Engineer: A tryptophan on a helix stands out in a site otherwise made of strands and loops. The target is a bacterial YchJ-like middle NTF2-like domain-containing protein: MPTETNGLCPCGSQKEYRDCCGRFLEKKALPPTAEALMRSRYTAYVKGDLDYLVETDFHEVDREATKAWMQSATFYRLEILKVYRGKALDKKGRIEFKAWYRDEEGEERIHHELSDFEKYKGRWYYSGGLAAT

The starting binder is an antibody Fv: VH: EVQLVQSGAEVKKPGESLKISCKGSGYTFTRHYLGWVRQMPGKGLEWMGLINPSSGSTEYSPSFQGQVTISADKSITTAYLQWSSLKASDTAMYYCARIVTGRHIFVDSWGQGTLVTVSS VL: DIVMTQTPLSSPVTLGQPASISCRSSQSLLAENGKTYLSWLQQRPGQPPRLLIYEVSKRFSGVPDRFSGSGAGTDFTLKISRVEAEDVGVYYCMQTLFVIFTFGGGTKVEIK

A model of the two together, with the target as the first chain:
């Protein structure tokens, strides 16, 4: 449920939300790595936090399209497959992941992406993605 | 209006270096991956690779890995394709192409092409 | 790498008559999100390629409705309902599911 704040983090880290992505969504800290950012953006999709997605994208975001996507998909599982760089001292990172969701018709789907991340002025941003296989 | 404007035709000798360019305009350059495509005289299209102009991350087709370098300078909205040592077999038309990504994935815009002729 | 095979190699067509181009991929182009990433391109003589169809059957902006795409899985078809003189050129299918994109070998459409 998007309003639950006391359970395990939706990102699948096995940490409690408030000690994981909650720190970043609630602006108590900045994600220290590309992976931390990616997990927090996934959690933002689960919780419907459009502002977080906008502020963590390196580029201008079509808010209406993003909101429609968030409302049309019910995400329920994240799996990180590969992490290429993106550590605290890196300036760029790349992450392959799968995100499971149910579409508006109730069909189970997988969003499978190879995402690019970059650090700018000390903060990590999402900077693009390709479909992965 | 989205435009990809490529540098002019080149006539080179084997062993010479070359860097050709593709300047994007009419859109936010860094939001779209950009690809390079080779078309040898009288032949079909061959995918060479792509770049995320924002991060600089690249992917190359196996047959082009190590043969060319793809790069970008986002401050001037320009991508590049570069050879350190040209071969006669590099004679071809080269296109840059804009890639739409996200929920849809397709190539939606093409540059006019750069003809590279390499002859001894 | 995904191999894309087009037939026929050449399609001479009487003006005003239909043309049909087939494309077959070595693997399914159906992604796990339910979309099929198959595009059709047109390259007129002396011009760069241009996008006609994406996701099997979706016409790109400005493409006449005489162009239509169909298919699923590994088998795809581009149809031109009434060939016009401006339709002369080479048509390519292209897959964008796998990061190393690949093209079919091309089908030349010409007026006989």
């Amino acid at each position: 449920m998007p309003t639950e704040t006391n359970g395990l983090c939706p990102c699948g880290s096995q940490k409690e939300y408030r000690d994981c992505c909650g720190r970043f969504l609630e602006k108590k800290a900045l994600p220290p790595t590309a992976e931390a950012l990616m997990r927090s953006r996934y959690t933002a999709y689960v919780k419907g936090d459009l502002d977080y997605l906008v502020e963590t994208d390196f580029h201008e975001v079509d808010r209406e399209a993003t909101k429609a996507w968030m409302q049309s998909a019910t995400f329920y599982r994240l799996e990180i497959l590969k992490v290429y760089r993106g550590k605290a001292l890196d300036k760029k990172g790349r992450i392959e992941f799968k995100a499971w969701y149910r579409d508006e018709e109730g069909e189970e789907r997988i969003h499978h992406e190879l995402s690019d991340f970059e650090k700018y002025k000390g903060r990590w941003y999402y900077s693009g993605g390709l479909a992965a296989t | 209006e989205v435009q990809l404007v490529q540098s002019g035709a080149e006539v080179k000798k084997p062993g010479e270096s070359l860097k050709i360019s593709c300047k994007g305009s009419g859109y936010t350059f860094t939001r779209h991956y950009l690809g390079w495509v080779r078309q040898m005289p009288g032949k079909g299209l061959e995918w060479m690779g792509l770049i995320n102009p924002s991060s600089g991350s690249t992917e190359y087709s196996p047959s082009f890995q190590g043969q060319v370098t793809i790069s970008a300078d986002k401050s001037i909205t320009t991508a590049y394709l570069q050879w350190s040592s040209l071969k006669a077999s590099d004679t071809a038309m080269y296109y840059c192409a804009r890639i739409v990504t996200g929920r849809h994935i397709f190539v939606d815009s093409w540059g006019q092409g750069t003809l590279v002729t390499v002859s001894s | 790498d995904i191999v894309m095979t087009q037939t026929p190699l050449s399609s001479p067509v009487t003006l005003g008559q239909p043309a049909s181009i087939s494309c077959r991929s070595s693997q399914s182009l159906l992604a796990e999100n339910g979309k099929t990433y198959l595009s059709w391109l047109q390259q007129r003589p002396g011009q760069p390629p241009r996008l006609l169809i994406y996701e099997v059957s979706k016409r790109f902006s400005g493409v006449p409705d005489r162009f239509s795409g169909s298919g699923a899985g590994t088998d795809f078809t581009l149809k031109i309902s009434r060939v016009e003189a401006e339709d002369v050129g080479v048509y390519y299918c292209m897959q964008t599911l796998f990061v190393i994109f690949t093209f079919g070998g091309g089908t030349k459409v010409e007026i006989k």

Analyst: Every structure and outcome here comes from prediction rather than measurement. Numbering is sequential along each chain. Binder residues carry VH or VL, and the rest are the target's.

Engineer: The first step is VH S57D, in CDR-H2, where the serine grazes Arg94 and Asp116. Is predicted binding lower or higher?

Analyst: Lower, so the serine stays. No reliable pose emerges, but a carboxylate beside Asp116 may be repelled.

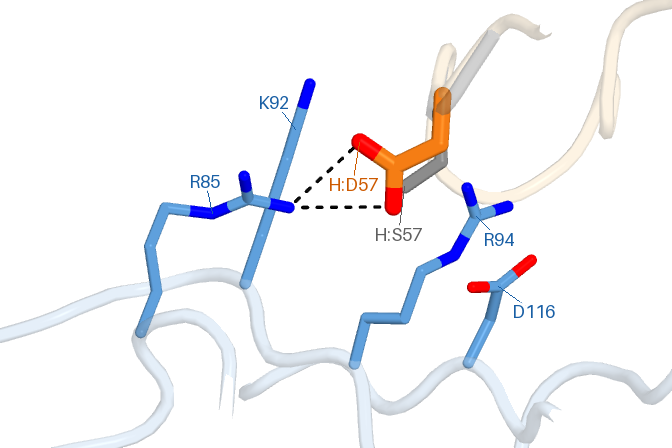
VH S57D near target Lys92, Arg94 and Asp116, with the old side chain gray, the new one orange and target residues blue. In every panel, a dashed line is a polar contact in that particular model; the discussion ignores those that don't recur across predictions.

Engineer: In CDR-L3, VL Phe98 rests against Thr133. Does VL F98G reduce predicted affinity?

Analyst: No, it raises it, and the edit is carried forward. Glycine only brushes Ala131 and Thr133, while VL Glu32 gains a hydrogen bond to His112. Removing the ring may let the loop settle around the target's tail.

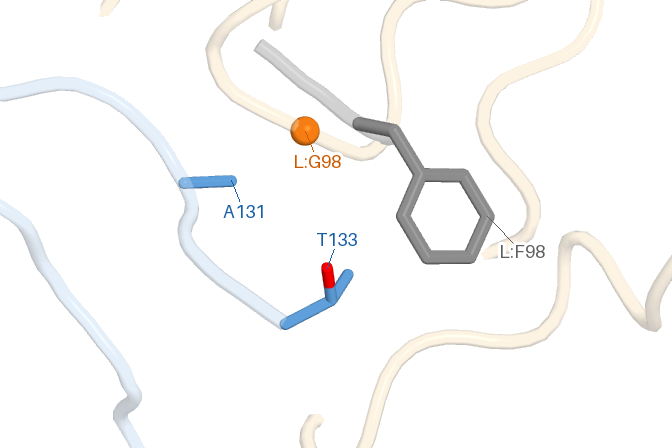
VL F98G beside target Ala131 and Thr133.

Engineer: VH Ser57 now lies against Arg94 and hydrogen-bonds to Asp116. Does VH S57L tend to improve or spoil binding?

Analyst: It seems to do neither in the predictions, so serine remains. Leucine contacts Lys92, Arg94 and Asp116 but lacks the hydrogen bond. VH Thr30 also loses its packing with His59, as does VH Ile105 with Ala131, so gains and losses may cancel.

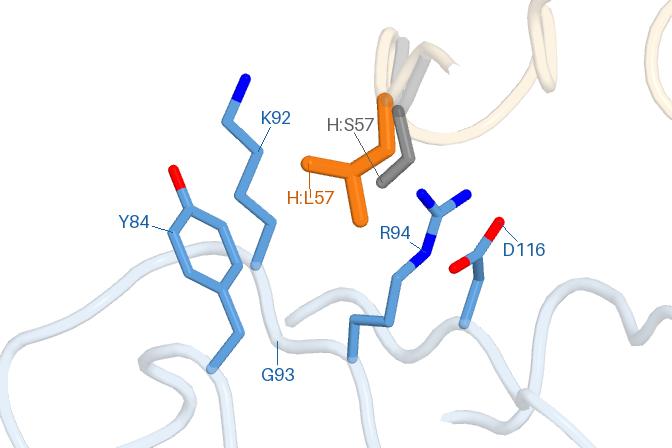
VH S57L among target Lys92, Arg94 and Asp116.

Engineer: In the same loop, VH Ser55 touches Glu118 and hydrogen-bonds to it through its own backbone. What is the expected affinity change for VH S55T?

Analyst: A large increase, making this the best design so far. Threonine still sits against Glu118, its backbone now bonds to Lys92, and VH Ser54 trades a hydrogen bond to His59 for one to Ser127. VH Glu59 loses packing with Arg94. The branched side chain plausibly steadies the loop in a better position.

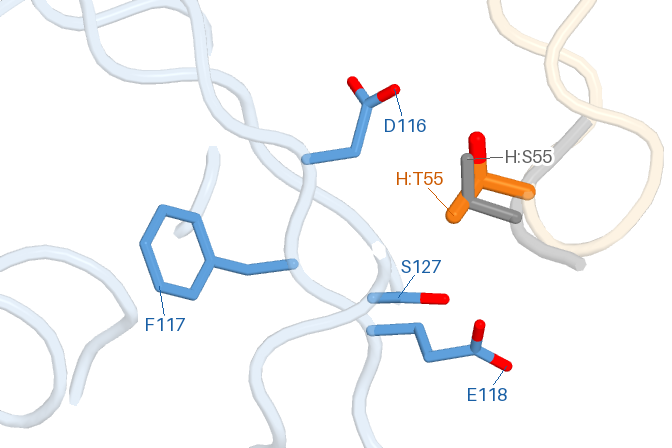
VH S55T with target Asp116, Glu118 and Ser127.

Engineer: Nearby, VH Asn52 hydrogen-bonds to Asp116 and the backbone of Ser127. Is binding lower or higher after VH N52D?

Analyst: Far lower, as modelled, and asparagine stays. The variant has no dependable pose. Aspartate lacks the amide's hydrogen-bond donor and probably sets negative charge against Asp116.

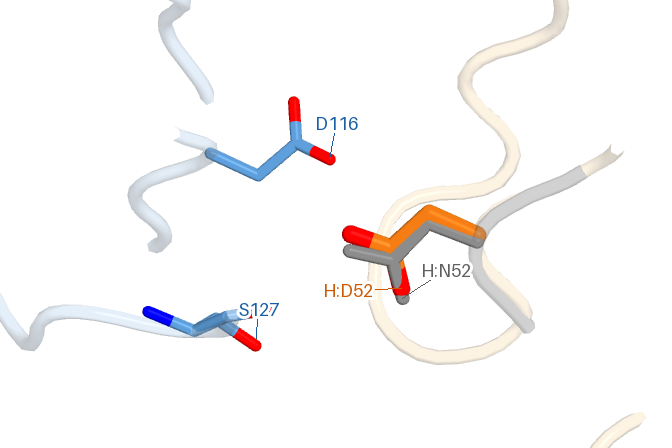
VH N52D laid onto the earlier design's pose, with target Asp116 and Ser127.

Engineer: In CDR-H1, VH Tyr33 covers Gly128, Gly129 and Leu130, hydrogen-bonding to Asp116 and the Gly129 backbone. Does VH Y33L reduce affinity?

Analyst: Yes, predicted affinity falls sharply, so tyrosine is kept. Leucine retains only the Leu130 contact, although VH Arg103 gains packing with Trp69. The glycines leave a flat patch that likely suits a ring, and leucine can supply neither hydrogen bond.

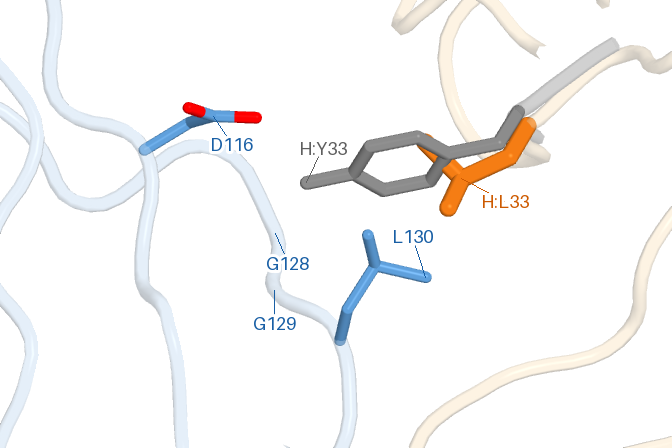
VH Y33L with target Asp116, Gly128, Gly129 and Leu130.

Engineer: In the best design so far, VH Ser57 leans on Arg94. Does VH S57Y tend to improve or spoil binding?

Analyst: Neither, by prediction, and it is not adopted. Tyrosine reaches Tyr84, Lys92, Gly93, Arg94 and Asp116 and hydrogen-bonds to the Gly93 backbone. The contacts don't explain why this brings no gain.

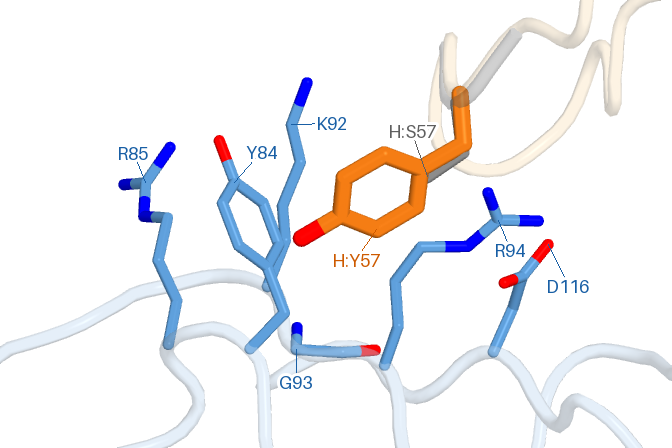
VH S57Y among target Tyr84, Lys92, Gly93, Arg94 and Asp116.

Engineer: VH Thr55 sits against Glu118, with its backbone bonded to Lys92. What affinity change is expected for VH T55D?

Analyst: A large decrease, so threonine stays. No convincing pose is found, though repulsion from Glu118 and nearby Asp116 is a reasonable guess.

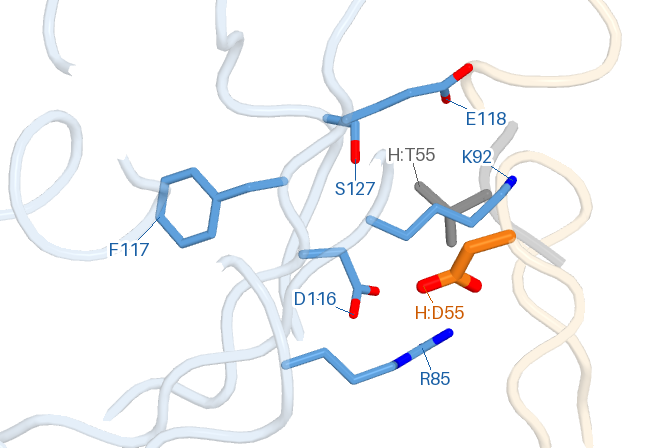
VH T55D near target Lys92, Asp116 and Glu118.

Engineer: In CDR-H3, VH Arg103 just skims the helix tryptophan, Trp69. Does VH R103A reduce affinity?

Analyst: No, it leaves computed affinity about as is, and arginine remains. Alanine makes no lasting contact, which suggests that the light touch on Trp69 contributes little.

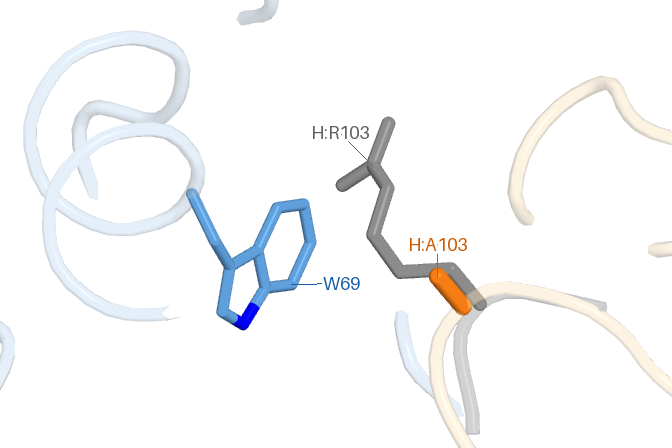
VH R103A beside target Trp69.

Engineer: Further along that loop, VH Ile105 rests on Ala131. Is VH I105Q predicted to improve or spoil binding?

Analyst: It tends to improve it, and the edit is carried forward. Glutamine keeps the packing and adds a hydrogen bond to the Ala131 backbone. VH Thr101 also gains one to the Gly129 backbone, while VH Arg103 settles against Trp69 and VL Tyr37 against Ala131. The amide probably anchors the loop to exposed backbone.

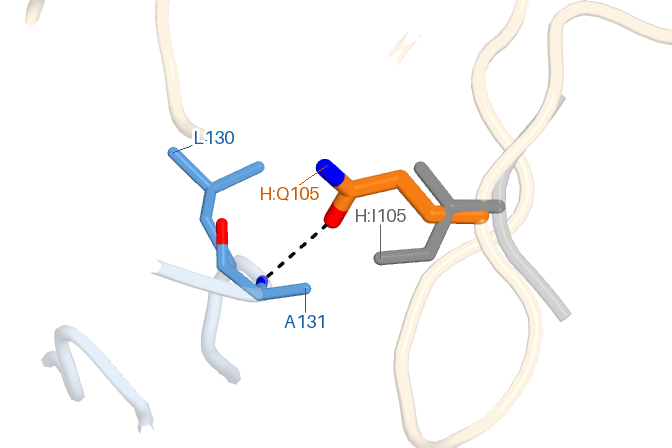
VH I105Q with target Leu130 and Ala131.

Engineer: VH Q105L replaces that glutamine, with its packing and hydrogen bond at Ala131. Is binding lower or higher?

Analyst: Far lower in the prediction, so glutamine stays. Leucine still touches Ala131, but the hydrogen bond goes, along with that from VH Thr101 to Gly129. With isoleucine also trailing glutamine, this position appears to reward a polar group.

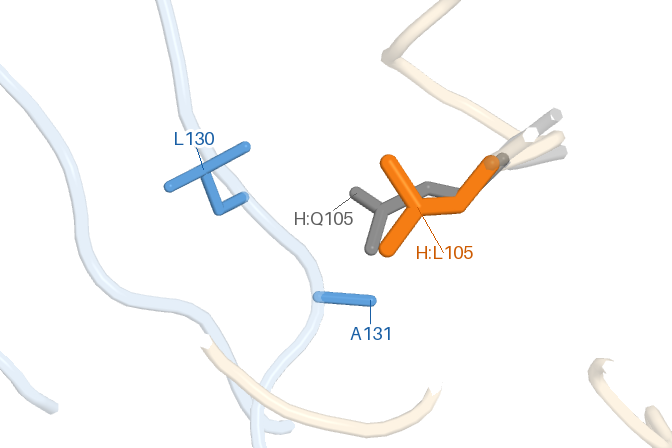
VH Q105L with target Leu130 and Ala131.

Engineer: In CDR-H2, VH Leu50 nestles against Leu130. Does VH L50K reduce predicted affinity?

Analyst: Yes, greatly, and leucine is retained. There is no trustworthy pose, but burying a charge at a hydrophobic contact is likely to be costly.

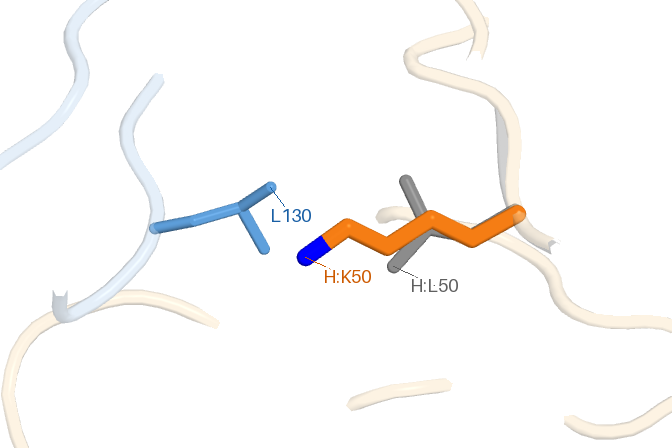
VH L50K laid onto the earlier design's pose, with target Leu130.

Engineer: In CDR-L1, VL Gly34 lightly brushes Arg109. Does VL G34D tend to help or harm binding?

Analyst: As modelled, it seems to do neither, so glycine remains. Aspartate lies against Arg109 and forms a salt bridge. The cost of shedding water, or of losing glycine's flexibility, may offset that.

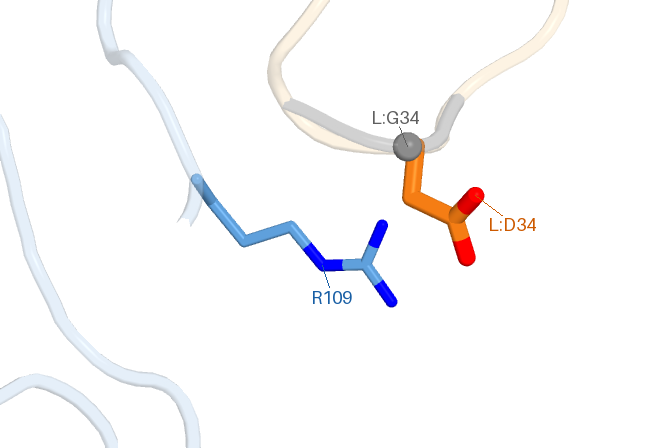
VL G34D beside target Arg109.

Engineer: VH T55S restores serine where threonine contacts Glu118 and Lys92. What is the expected affinity change?

Analyst: A decrease, so threonine is kept. Serine preserves the backbone bond to Lys92, but the Glu118 packing disappears, as does the bond from VH Ser54 to Ser127. That points to threonine's methyl group helping to position the loop.

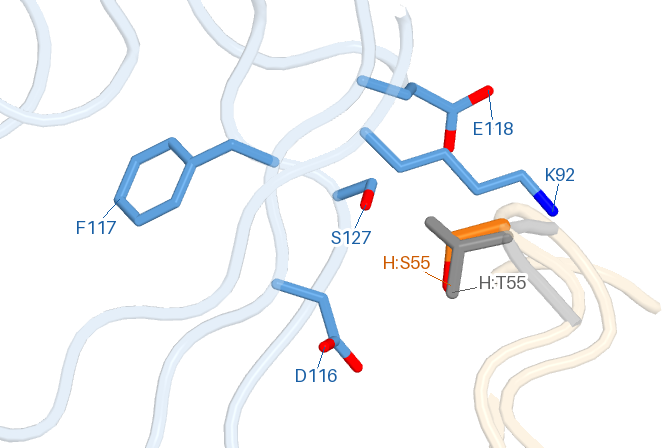
VH T55S with target Lys92, Glu118 and Ser127.

Engineer: VH Arg103 now lies against Trp69. Is predicted binding lower or higher after VH R103K?

Analyst: Neither; it is essentially the same, and arginine stays. Lysine makes no persistent contact, and VH Thr101 loses its bond to Gly129. As with alanine, the tryptophan contact looks dispensable.

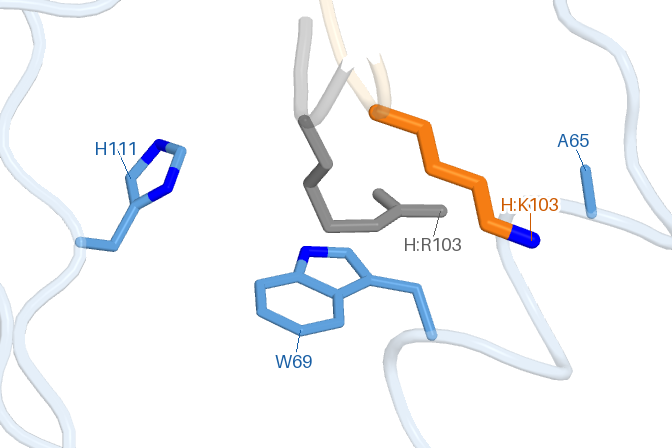
VH R103K near target Ala65, Trp69 and His111.

Engineer: Which design ranks best overall?

Analyst: The one with VH S55T + VH I105Q + VL F98G, which has a confidently modelled interface and is predicted to bind far better than the start: VH: EVQLVQSGAEVKKPGESLKISCKGSGYTFTRHYLGWVRQMPGKGLEWMGLINPSTGSTEYSPSFQGQVTISADKSITTAYLQWSSLKASDTAMYYCARIVTGRHQFVDSWGQGTLVTVSS VL: DIVMTQTPLSSPVTLGQPASISCRSSQSLLAENGKTYLSWLQQRPGQPPRLLIYEVSKRFSGVPDRFSGSGAGTDFTLKISRVEAEDVGVYYCMQTLGVIFTFGGGTKVEIK

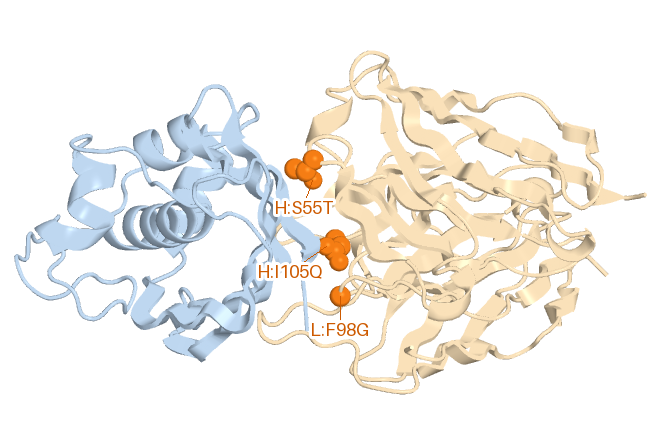
The whole final complex, with the target pale blue, the binder pale orange and side chains that differ from the start as orange spheres.

Engineer: What does this target want from a binder?

Analyst: The predictions favor a grip on the strand residues Asp116, Glu118 and Ser127 through Ala131. That means a hydrogen-bonding ring at VH Tyr33, a hydrophobic side chain at VH Leu50, neutral amides at VH Asn52 and VH Gln105, and a small branched residue at VH Thr55. Beside the target's tail, they prefer VL Gly98 to phenylalanine, and in the final model its backbone bonds to that of Ala131.

They are largely indifferent to the Trp69 contact, a salt bridge to Arg109, or extra uncharged bulk at VH position 57. They disfavor aspartate at VH positions 52, 55 and 57, near the target's acidic pair, as well as lysine facing Leu130 and leucine in place of the hydrogen-bonding VH Tyr33 or VH Gln105.